The target was a SpoIIAA-like protein from Pontibacter, possibly a single domain of a longer chain. Its binding site combined a face of strands, a neighboring helix and several loops, placing hydrophobic side chains beside charged ones.

Target sequence: MVYFYSDYLQMEYYSAQRVLISQWYASCNSLQYRNALIKFLRLTRDLGIKYAVNDQRLLPSLSEDDLNWTLDVYLRSFCEAPLQRFAIVNPFDAEASRQTKSILHNKHHQVPFETHIFEDLTSAYDWLLNGNAK

The starting design was a 64-residue minibinder that met this site with its first and third helices: MDERFERLVKVAEELIEELERLRPPREAIEVLKVMFKGIKNPKDLKKFIRGLYKVFFALRAKNQ

Co-folded model of the target and the binder:
């Protein structure tokens, strides 16, 4: 079922596989970005989502303000999500990739569930099923 | 000219390669490749990519 659809982001839950897929297509403004992340958290709670993939291959780098908001504000709520495994398909953009790694490896807000970055959907999904990160 | 379209093409190409590694029926993968070649705008390409995800999960369910 599609829970969010726009020109920049789609969120679809595949109930048979028990996975939420977030596919980023483009940049968006700060309000759209922050509302999308809040929507993601609400979906994880409302549906009891344990497994999620963010396909961020087309996500550009964040502004400094949005990066700081993500690190300083969003991550606290993200740590409370009912997730067990959260996979990211790595952004093509080198700066976006570096920002993604900085967010996930933030030592001030240690995420209590498993998170890993992958280069393709197959590797990410294999890890969600089996729990063996490479 | 459109860098956004080219990036979407790259994602679709990678997904098609991932699907080929799952050994789908040959006719099915050839149909997808023909459809892909005919796509000329970002809106239709995003819709196609969503379809590739559905095919991916259908093939993965059969391999379990």
């Amino acid at each position: 079922m599609v829970y969010f659809y726009s020109d920049y982001l789609q969120m679809e839950y595949y109930s048979a596989q028990r996975v939420l897929i977030s596919q980023w297509y483009a940049s968006c403004n700060s309000l759209q970005y922050r509302n999308a992340l809040i929507k993601f958290l609400r979906l994880t709670r409302d549906l009891g989502i344990k497994y999620a993939v963010n396909d961020q291959r087309l996500l550009p780098s964040l502004s400094e303000d949005d990066l700081n908001w993500t690190l300083d504000v969003y991550l606290r709520s993200f740590c409370e999500a009912p997730l067990q495994r959260f996979a990211i398909v790595n952004p093509f953009d080198a700066e976006a990739s570096r920002q993604t790694k900085s967010i996930l490896h933030n030592k001030h807000h240690q995420v209590p569930f498993e998170t890993h970055i992958f280069e393709d959907l197959t590797s990410a999904y294999d890890w969600l099923l089996n729990g063996n990160a490479k | 000219m459109d860098e956004r379209f080219e990036r979407l093409v790259k994602v679709a190409e990678e997904l098609i390669e991932e699907l080929e590694r799952l050994r789908p029926p040959r006719e099915a993968i050839e149909v997808l490749k023909v459809m892909f070649k005919g796509i000329k705008n970002p809106k239709d390409l995003k819709k196609f990519i969503r379809g590739l995800y559905k095919v991916f999960f259908a093939l993965r369910a059969k391999n379990q």

Every structure and binding outcome here was computed, and none was measured. Each trial made one or more swaps in the current lead, the best design up to that point.

## Trial 1: Leu15Phe and Phe56His

Binder Leu15, in helix 1, rested on target Leu121, while Phe56, in helix 3, covered target Leu121, Thr122 and Tyr125. Our model suggested that Leu15Phe with Phe56His hindered recognition of the target. No reliable bound arrangement emerged. Polar histidine may have suited this largely hydrophobic patch poorly, although the swaps were not separated.

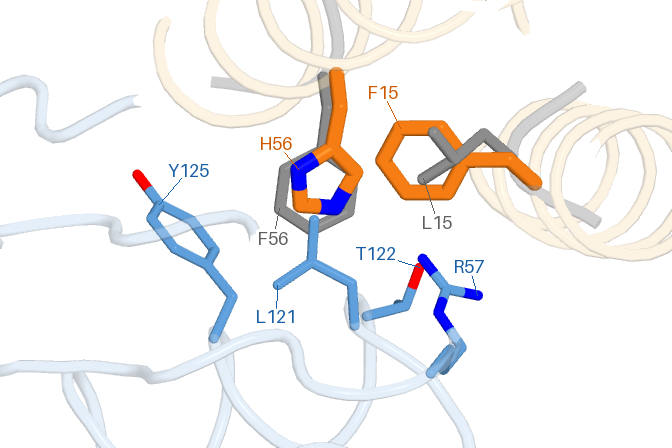
Phe56His and Leu15Phe, with old side chains in gray, new ones in orange, and target Arg57, Leu121, Thr122 and Tyr125 in blue. Each close-up shows one of several predicted models, with close polar atoms joined by dashes; the description keeps to bonds found in a majority of the models.

## Trial 2: Gln64Asp

Gln64, at the binder's tail, only grazed target Tyr125 and Leu129. Given Gln64Asp, the variant was expected to surpass the starting design in binding, and it became the current lead. Aspartate touched the same residues just as lightly, and binder Leu8 lost contact with target Tyr25. The contacts did not explain the gain.

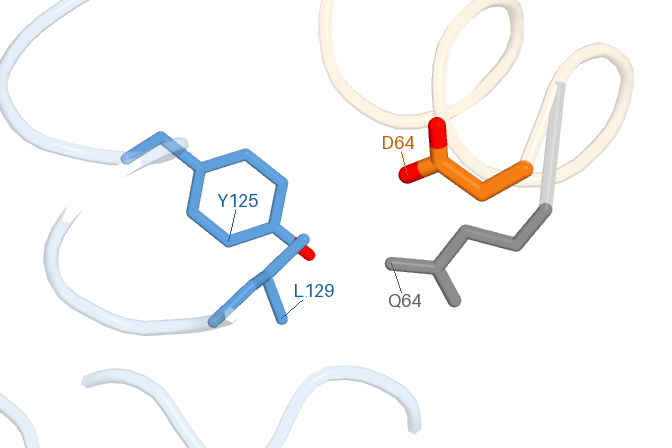
Gln64Asp beside target Tyr125 and Leu129.

## Trial 3: Lys10Glu, Leu15Ile and Glu18Asp

In helix 1, Lys10 lay against target Phe92 and Leu15 against target Leu121. Glu18 formed a salt bridge with target Arg57 and hydrogen bonds to the target's Thr122 side chain and Leu121 and Thr122 backbone. With Lys10Glu, Leu15Ile and Glu18Asp, the binder was expected to bind less tightly. It could not be placed with confidence. The shorter aspartate may have failed to reach glutamate's partners, though either other swap could have contributed.

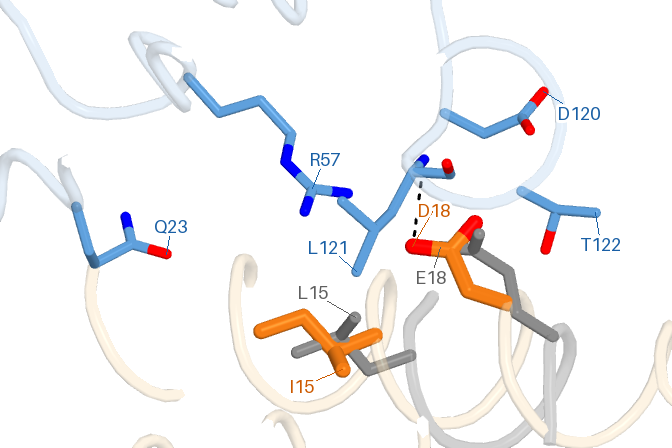
Glu18Asp and Leu15Ile near target Arg57, Asp120, Leu121 and Thr122.

## Trial 4: Arg4Phe, Leu15Tyr and Phe57Leu

Binder Arg4 brushed target Asp7, Tyr25 and Ala26, and Leu15 touched target Leu121. In helix 3, Phe57 nestled among target Tyr14, Val19, Ile21 and Tyr125. Once the binder acquired Arg4Phe, Leu15Tyr and Phe57Leu, the complex was predicted to be far less stable. Its geometry was uncertain. Leucine may have underfilled the ring's space, or tyrosine may have buried an unpaired hydroxyl.

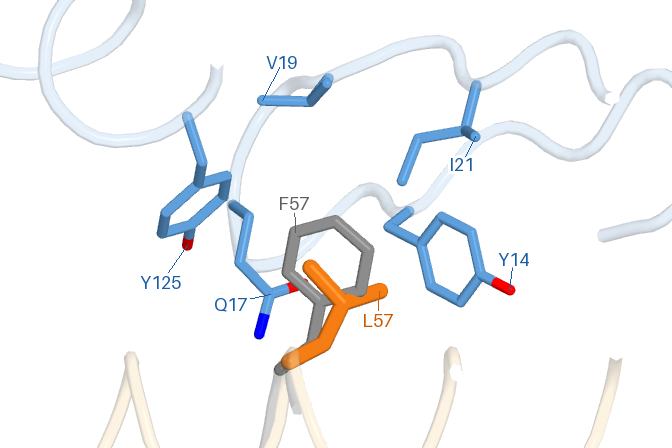
Phe57Leu among target Tyr14, Val19, Ile21 and Tyr125.

## Trial 5: Arg7Lys and Glu18Asp

Binder Arg7 skimmed target Leu58, Phe92 and Asp93, while Glu18 held its polar network around target Arg57 and Thr122. Arg7Lys with Glu18Asp was a predicted loser for binding. No dependable complex was obtained. Since lysine preserved the charge at a marginal contact, suspicion again fell on shortening Glu18.

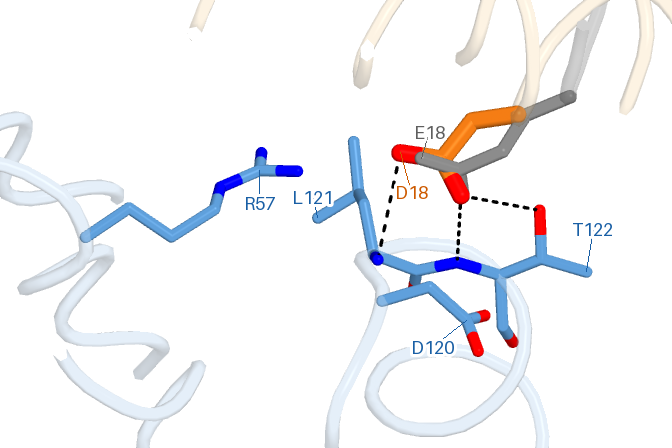
Glu18Asp with target Arg57, Asp120, Leu121 and Thr122.

## Trial 6: Arg4Asp and Glu18Gln

Binder Arg4 lay at the fringe, near target Asp7, and Glu18 paired with target Arg57. Our model suggested that Arg4Asp with Glu18Gln severely hindered recognition. The binder's placement was unresolved. Glutamine kept glutamate's length without the charge needed for a salt bridge, and the new aspartate might have repelled target Asp7. Either could have mattered.

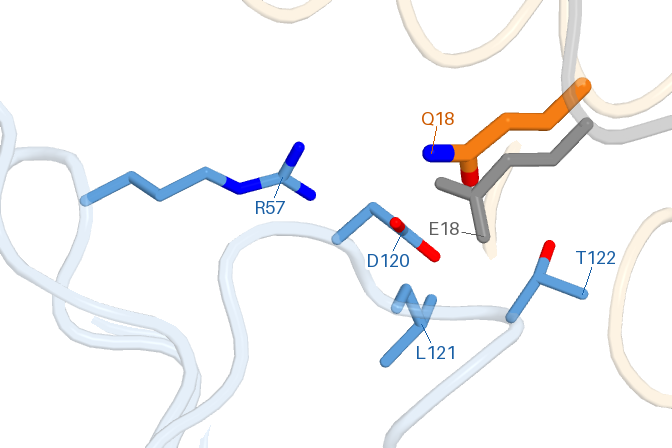
Glu18Gln with target Arg57, Asp120, Leu121 and Thr122.

## Trial 7: Lys46Pro and Ile49Glu

In helix 3, Lys46 hydrogen-bonded to the backbone of target Asp7 and leaned on target Tyr25, while Ile49 scarcely reached target Gln23. Given Lys46Pro and Ile49Glu, the variant was expected to fall far short of the current lead in binding. No trustworthy arrangement was found. Proline, which lacks a backbone amide hydrogen, may have disturbed the helix, and glutamate may have put charge in a sheltered position.

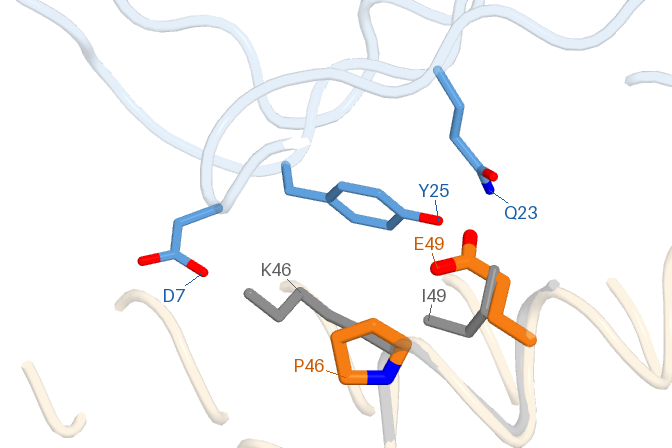
Lys46Pro and Ile49Glu, overlaid on the earlier design's pose, near target Asp7, Gln23 and Tyr25.

## Trial 8: Glu14Gln and Lys46Arg

Binder Glu14 formed a salt bridge with target Arg57 and touched target Phe92; Lys46 met the target's Asp7 backbone and Tyr25. With Glu14Gln and Lys46Arg, the binder was expected to bind more tightly, and both swaps were kept. Gln14 hydrogen-bonded to target Arg57, while Arg46 retained target Tyr25 and formed a salt bridge with target Asp7. Arginine's longer reach plausibly helped, though neither swap was tested alone.

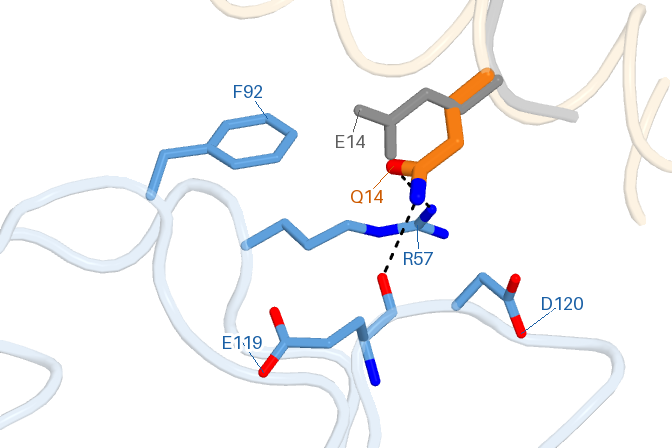
Glu14Gln near target Arg57 and Phe92.

## Trial 9: Lys54Arg

Lys54, in helix 3, formed a salt bridge with target Glu12. After Lys54Arg, the complex was predicted to be about as stable as before, so the current lead stood. Arginine kept the bridge and added contact with target Tyr14, while binder Arg50 lost a hydrogen bond to target Gln10. Either positive side chain apparently served.

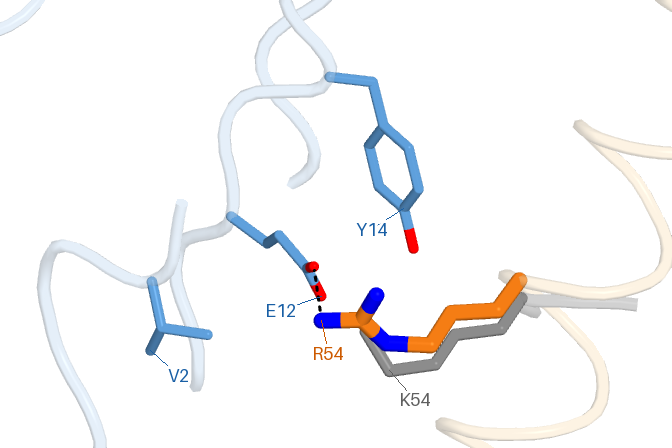
Lys54Arg beside target Val2, Glu12 and Tyr14.

## Trial 10: Ile49Gln and Phe56Asn

Binder Ile49 now rested on target Tyr25, and Phe56 on target Leu121, Thr122 and Tyr125. Ile49Gln with Phe56Asn was a heavy loser for predicted binding. The variant had no convincing placement. Both swaps replaced hydrophobic groups with amides, probably sacrificing buried nonpolar surface.

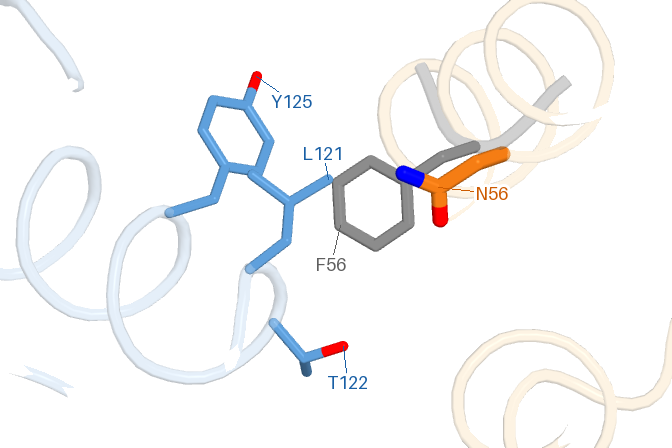
Phe56Asn, overlaid on the earlier design's pose, near target Leu121, Thr122 and Tyr125.

## Trial 11: Arg7Trp, Lys10Trp and Arg60Asn

Binder Arg7 paired with target Asp93, Lys10 touched target Phe92, and Arg60 lay on target Tyr125 while pairing with target Asp126. Our model suggested that Arg7Trp, Lys10Trp and Arg60Asn greatly hindered recognition. Both tryptophans contacted target Phe92, and Asn60 still met target Tyr125. However, both salt bridges vanished, as did the one from binder Arg46 to target Asp7. Aromatic bulk seemingly could not repay those losses.

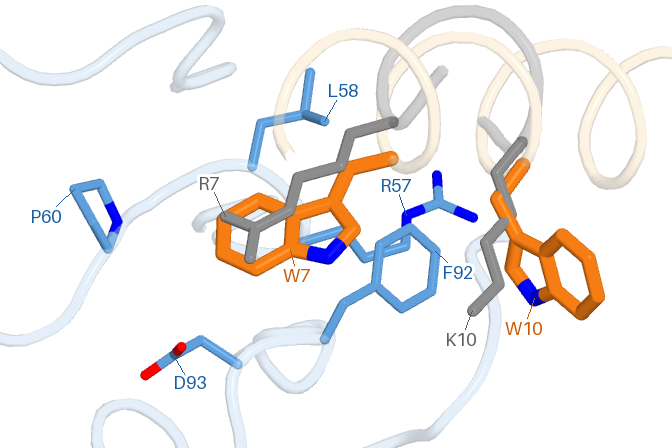
Arg7Trp and Lys10Trp near target Leu58, Phe92 and Asp93.

## Trial 12: Lys54Leu and Phe57Leu

Binder Lys54 paired with target Glu12, and Phe57 sat against target Tyr14, Ile21 and Tyr125. Given Lys54Leu and Phe57Leu, binding was expected to fall well below that of the current lead. Leu54 touched target Tyr14 but lost the salt bridge, while Leu57 kept the ring's neighbors and added target Gln17. The missing charge, a looser fit or both may have been responsible.

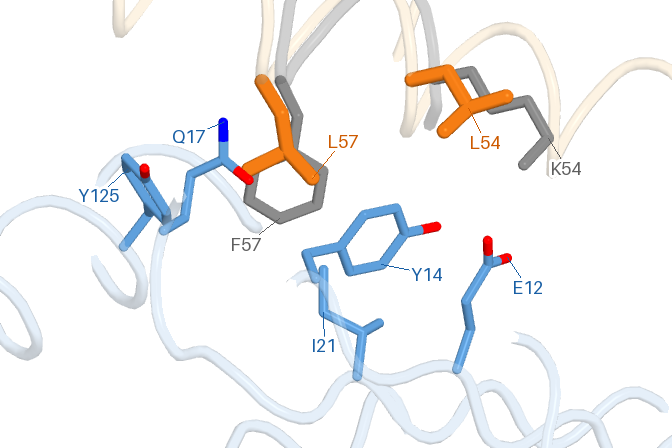
Phe57Leu and Lys54Leu with target Glu12, Tyr14, Ile21 and Tyr125.

## Trial 13: Leu15Phe, Arg50Glu and Lys54Arg

Binder Leu15 touched target Leu121, Arg50 met target Tyr5 and Gln10, and Lys54 paired with target Glu12. With Leu15Phe, Arg50Glu and Lys54Arg, the binder was expected to bind about as tightly, and the swaps were not kept. All three retained those partners, although position 50 shifted its hydrogen bond from target Gln10 to target Tyr5. The tolerance of Phe15 here suggested that Phe56His had been the costlier swap in trial 1.

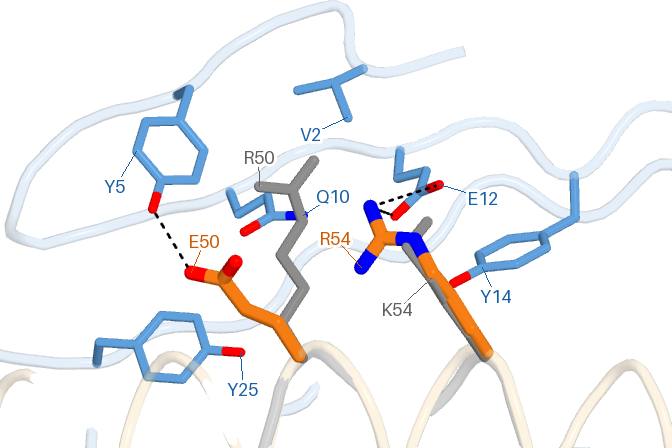
Arg50Glu and Lys54Arg near target Tyr5, Gln10 and Glu12.

## Trial 14: Arg7Asn, Leu8Gln and Lys47Glu

In helix 1, Arg7 paired with target Asp93 and Leu8 touched target Leu58; Lys47, in helix 3, had no consistent partner. Once the binder acquired Arg7Asn, Leu8Gln and Lys47Glu, the complex was predicted to be more stable, making this the current lead. Asn7 rested on target Phe92, Gln8 retained target Leu58, and Glu47 hydrogen-bonded to target Tyr5. Binder Phe57 also reached target Leu121. Together, the new contacts may have outweighed the lost salt bridge.

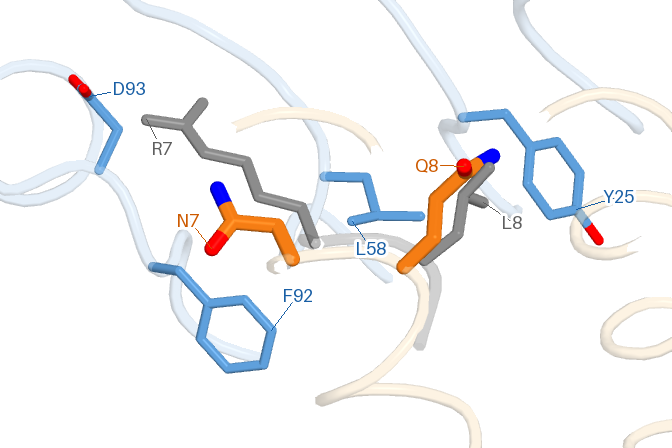
Arg7Asn and Leu8Gln near target Leu58, Phe92 and Asp93.

## Trial 15: Gln14Asp

Binder Gln14 hydrogen-bonded to target Arg57 and touched target Phe92. Gln14Asp was roughly neutral for predicted binding and was not adopted. The shorter aspartate hardly reached either residue, suggesting that these contacts were dispensable or that its charge compensated.

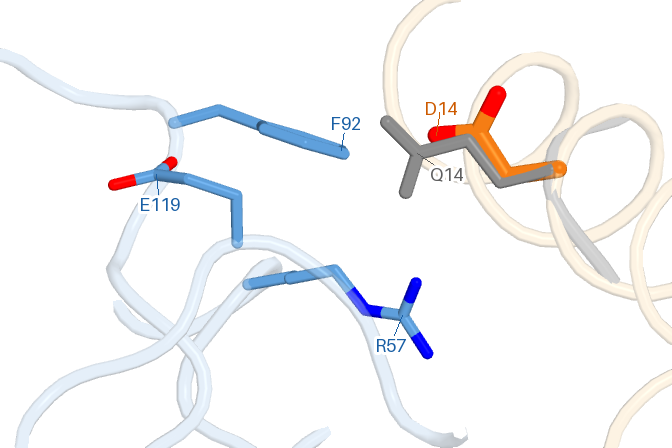
Gln14Asp beside target Arg57, Phe92 and Glu119.

## Trial 16: Lys10Arg and Tyr53Val

Binder Lys10 touched target Phe92. Tyr53, in helix 3, lay against target Gln23 and Leu121 and hydrogen-bonded to target Asp55 and Arg57. Our model suggested that Lys10Arg with Tyr53Val enhanced recognition, and both were kept. Arg10 stayed on target Phe92, while Val53 made only glancing contacts. Binder Phe57 traded target Leu121 for target Val19 and made a backbone hydrogen bond to target Gln17, and Asp64 hydrogen-bonded to target Tyr125. Removing the bulky ring may have let helix 3 settle differently, although neither swap was isolated.

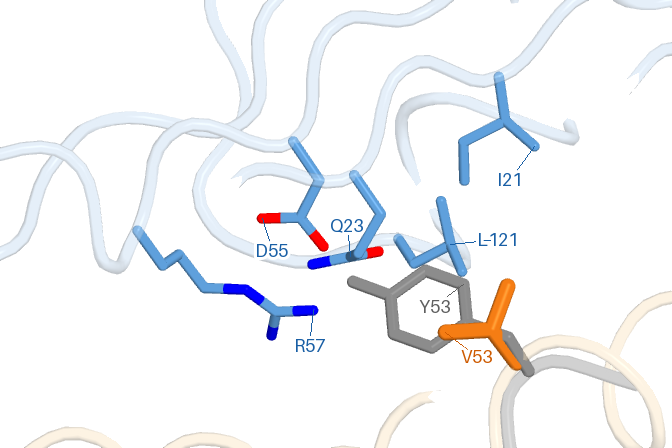
Tyr53Val among target Ile21, Gln23, Asp55, Arg57 and Leu121.

## The resulting design

The best design came from trial 16 and was predicted to bind far better than the start. It carried Arg7Asn, Leu8Gln, Lys10Arg, Glu14Gln, Lys46Arg, Lys47Glu, Tyr53Val and Gln64Asp.

Final sequence: MDERFENQVRVAEQLIEELERLRPPREAIEVLKVMFKGIKNPKDLREFIRGLVKVFFALRAKND

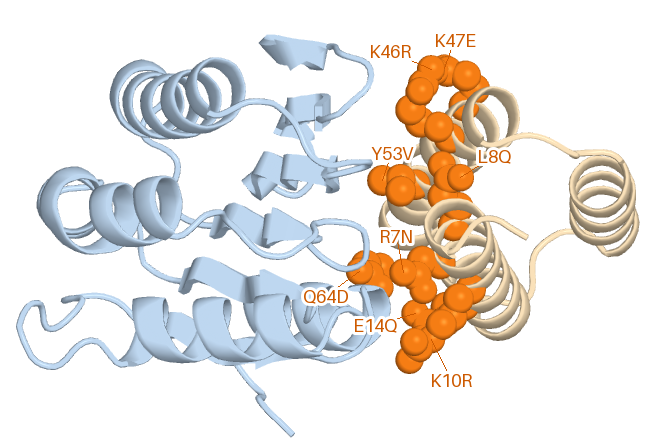
The whole final complex, with the target pale blue, the binder pale orange and side chains that differ from the start as orange spheres.

The predictions favored a hydrophobic center, with binder Phe56 and Phe57 covering the patch formed by target Tyr14, Val19, Ile21, Leu121 and Tyr125. Leucine or phenylalanine at binder position 15 met target Leu121, and Val11, never varied, lay against target Leu58 and Phe92.

Around this center, they favored long charged side chains on the binder: Glu18 toward target Arg57 and the nearby backbone, Arg46 toward target Asp7, lysine or arginine at 54 toward target Glu12, and Arg60 toward target Asp126. Amides at binder positions 7 and 8, acids at 47 and 64, and a small residue at 53 accompanied gains, while positions 14 and 50 tolerated changes of charge.

The predictions disfavored variants that shortened or neutralized Glu18, replaced either central phenylalanine, removed the positive charge at 54 or 60, or put proline at 46 or a polar residue at 49. Each of those swaps came with others, so its individual cost remained an inference.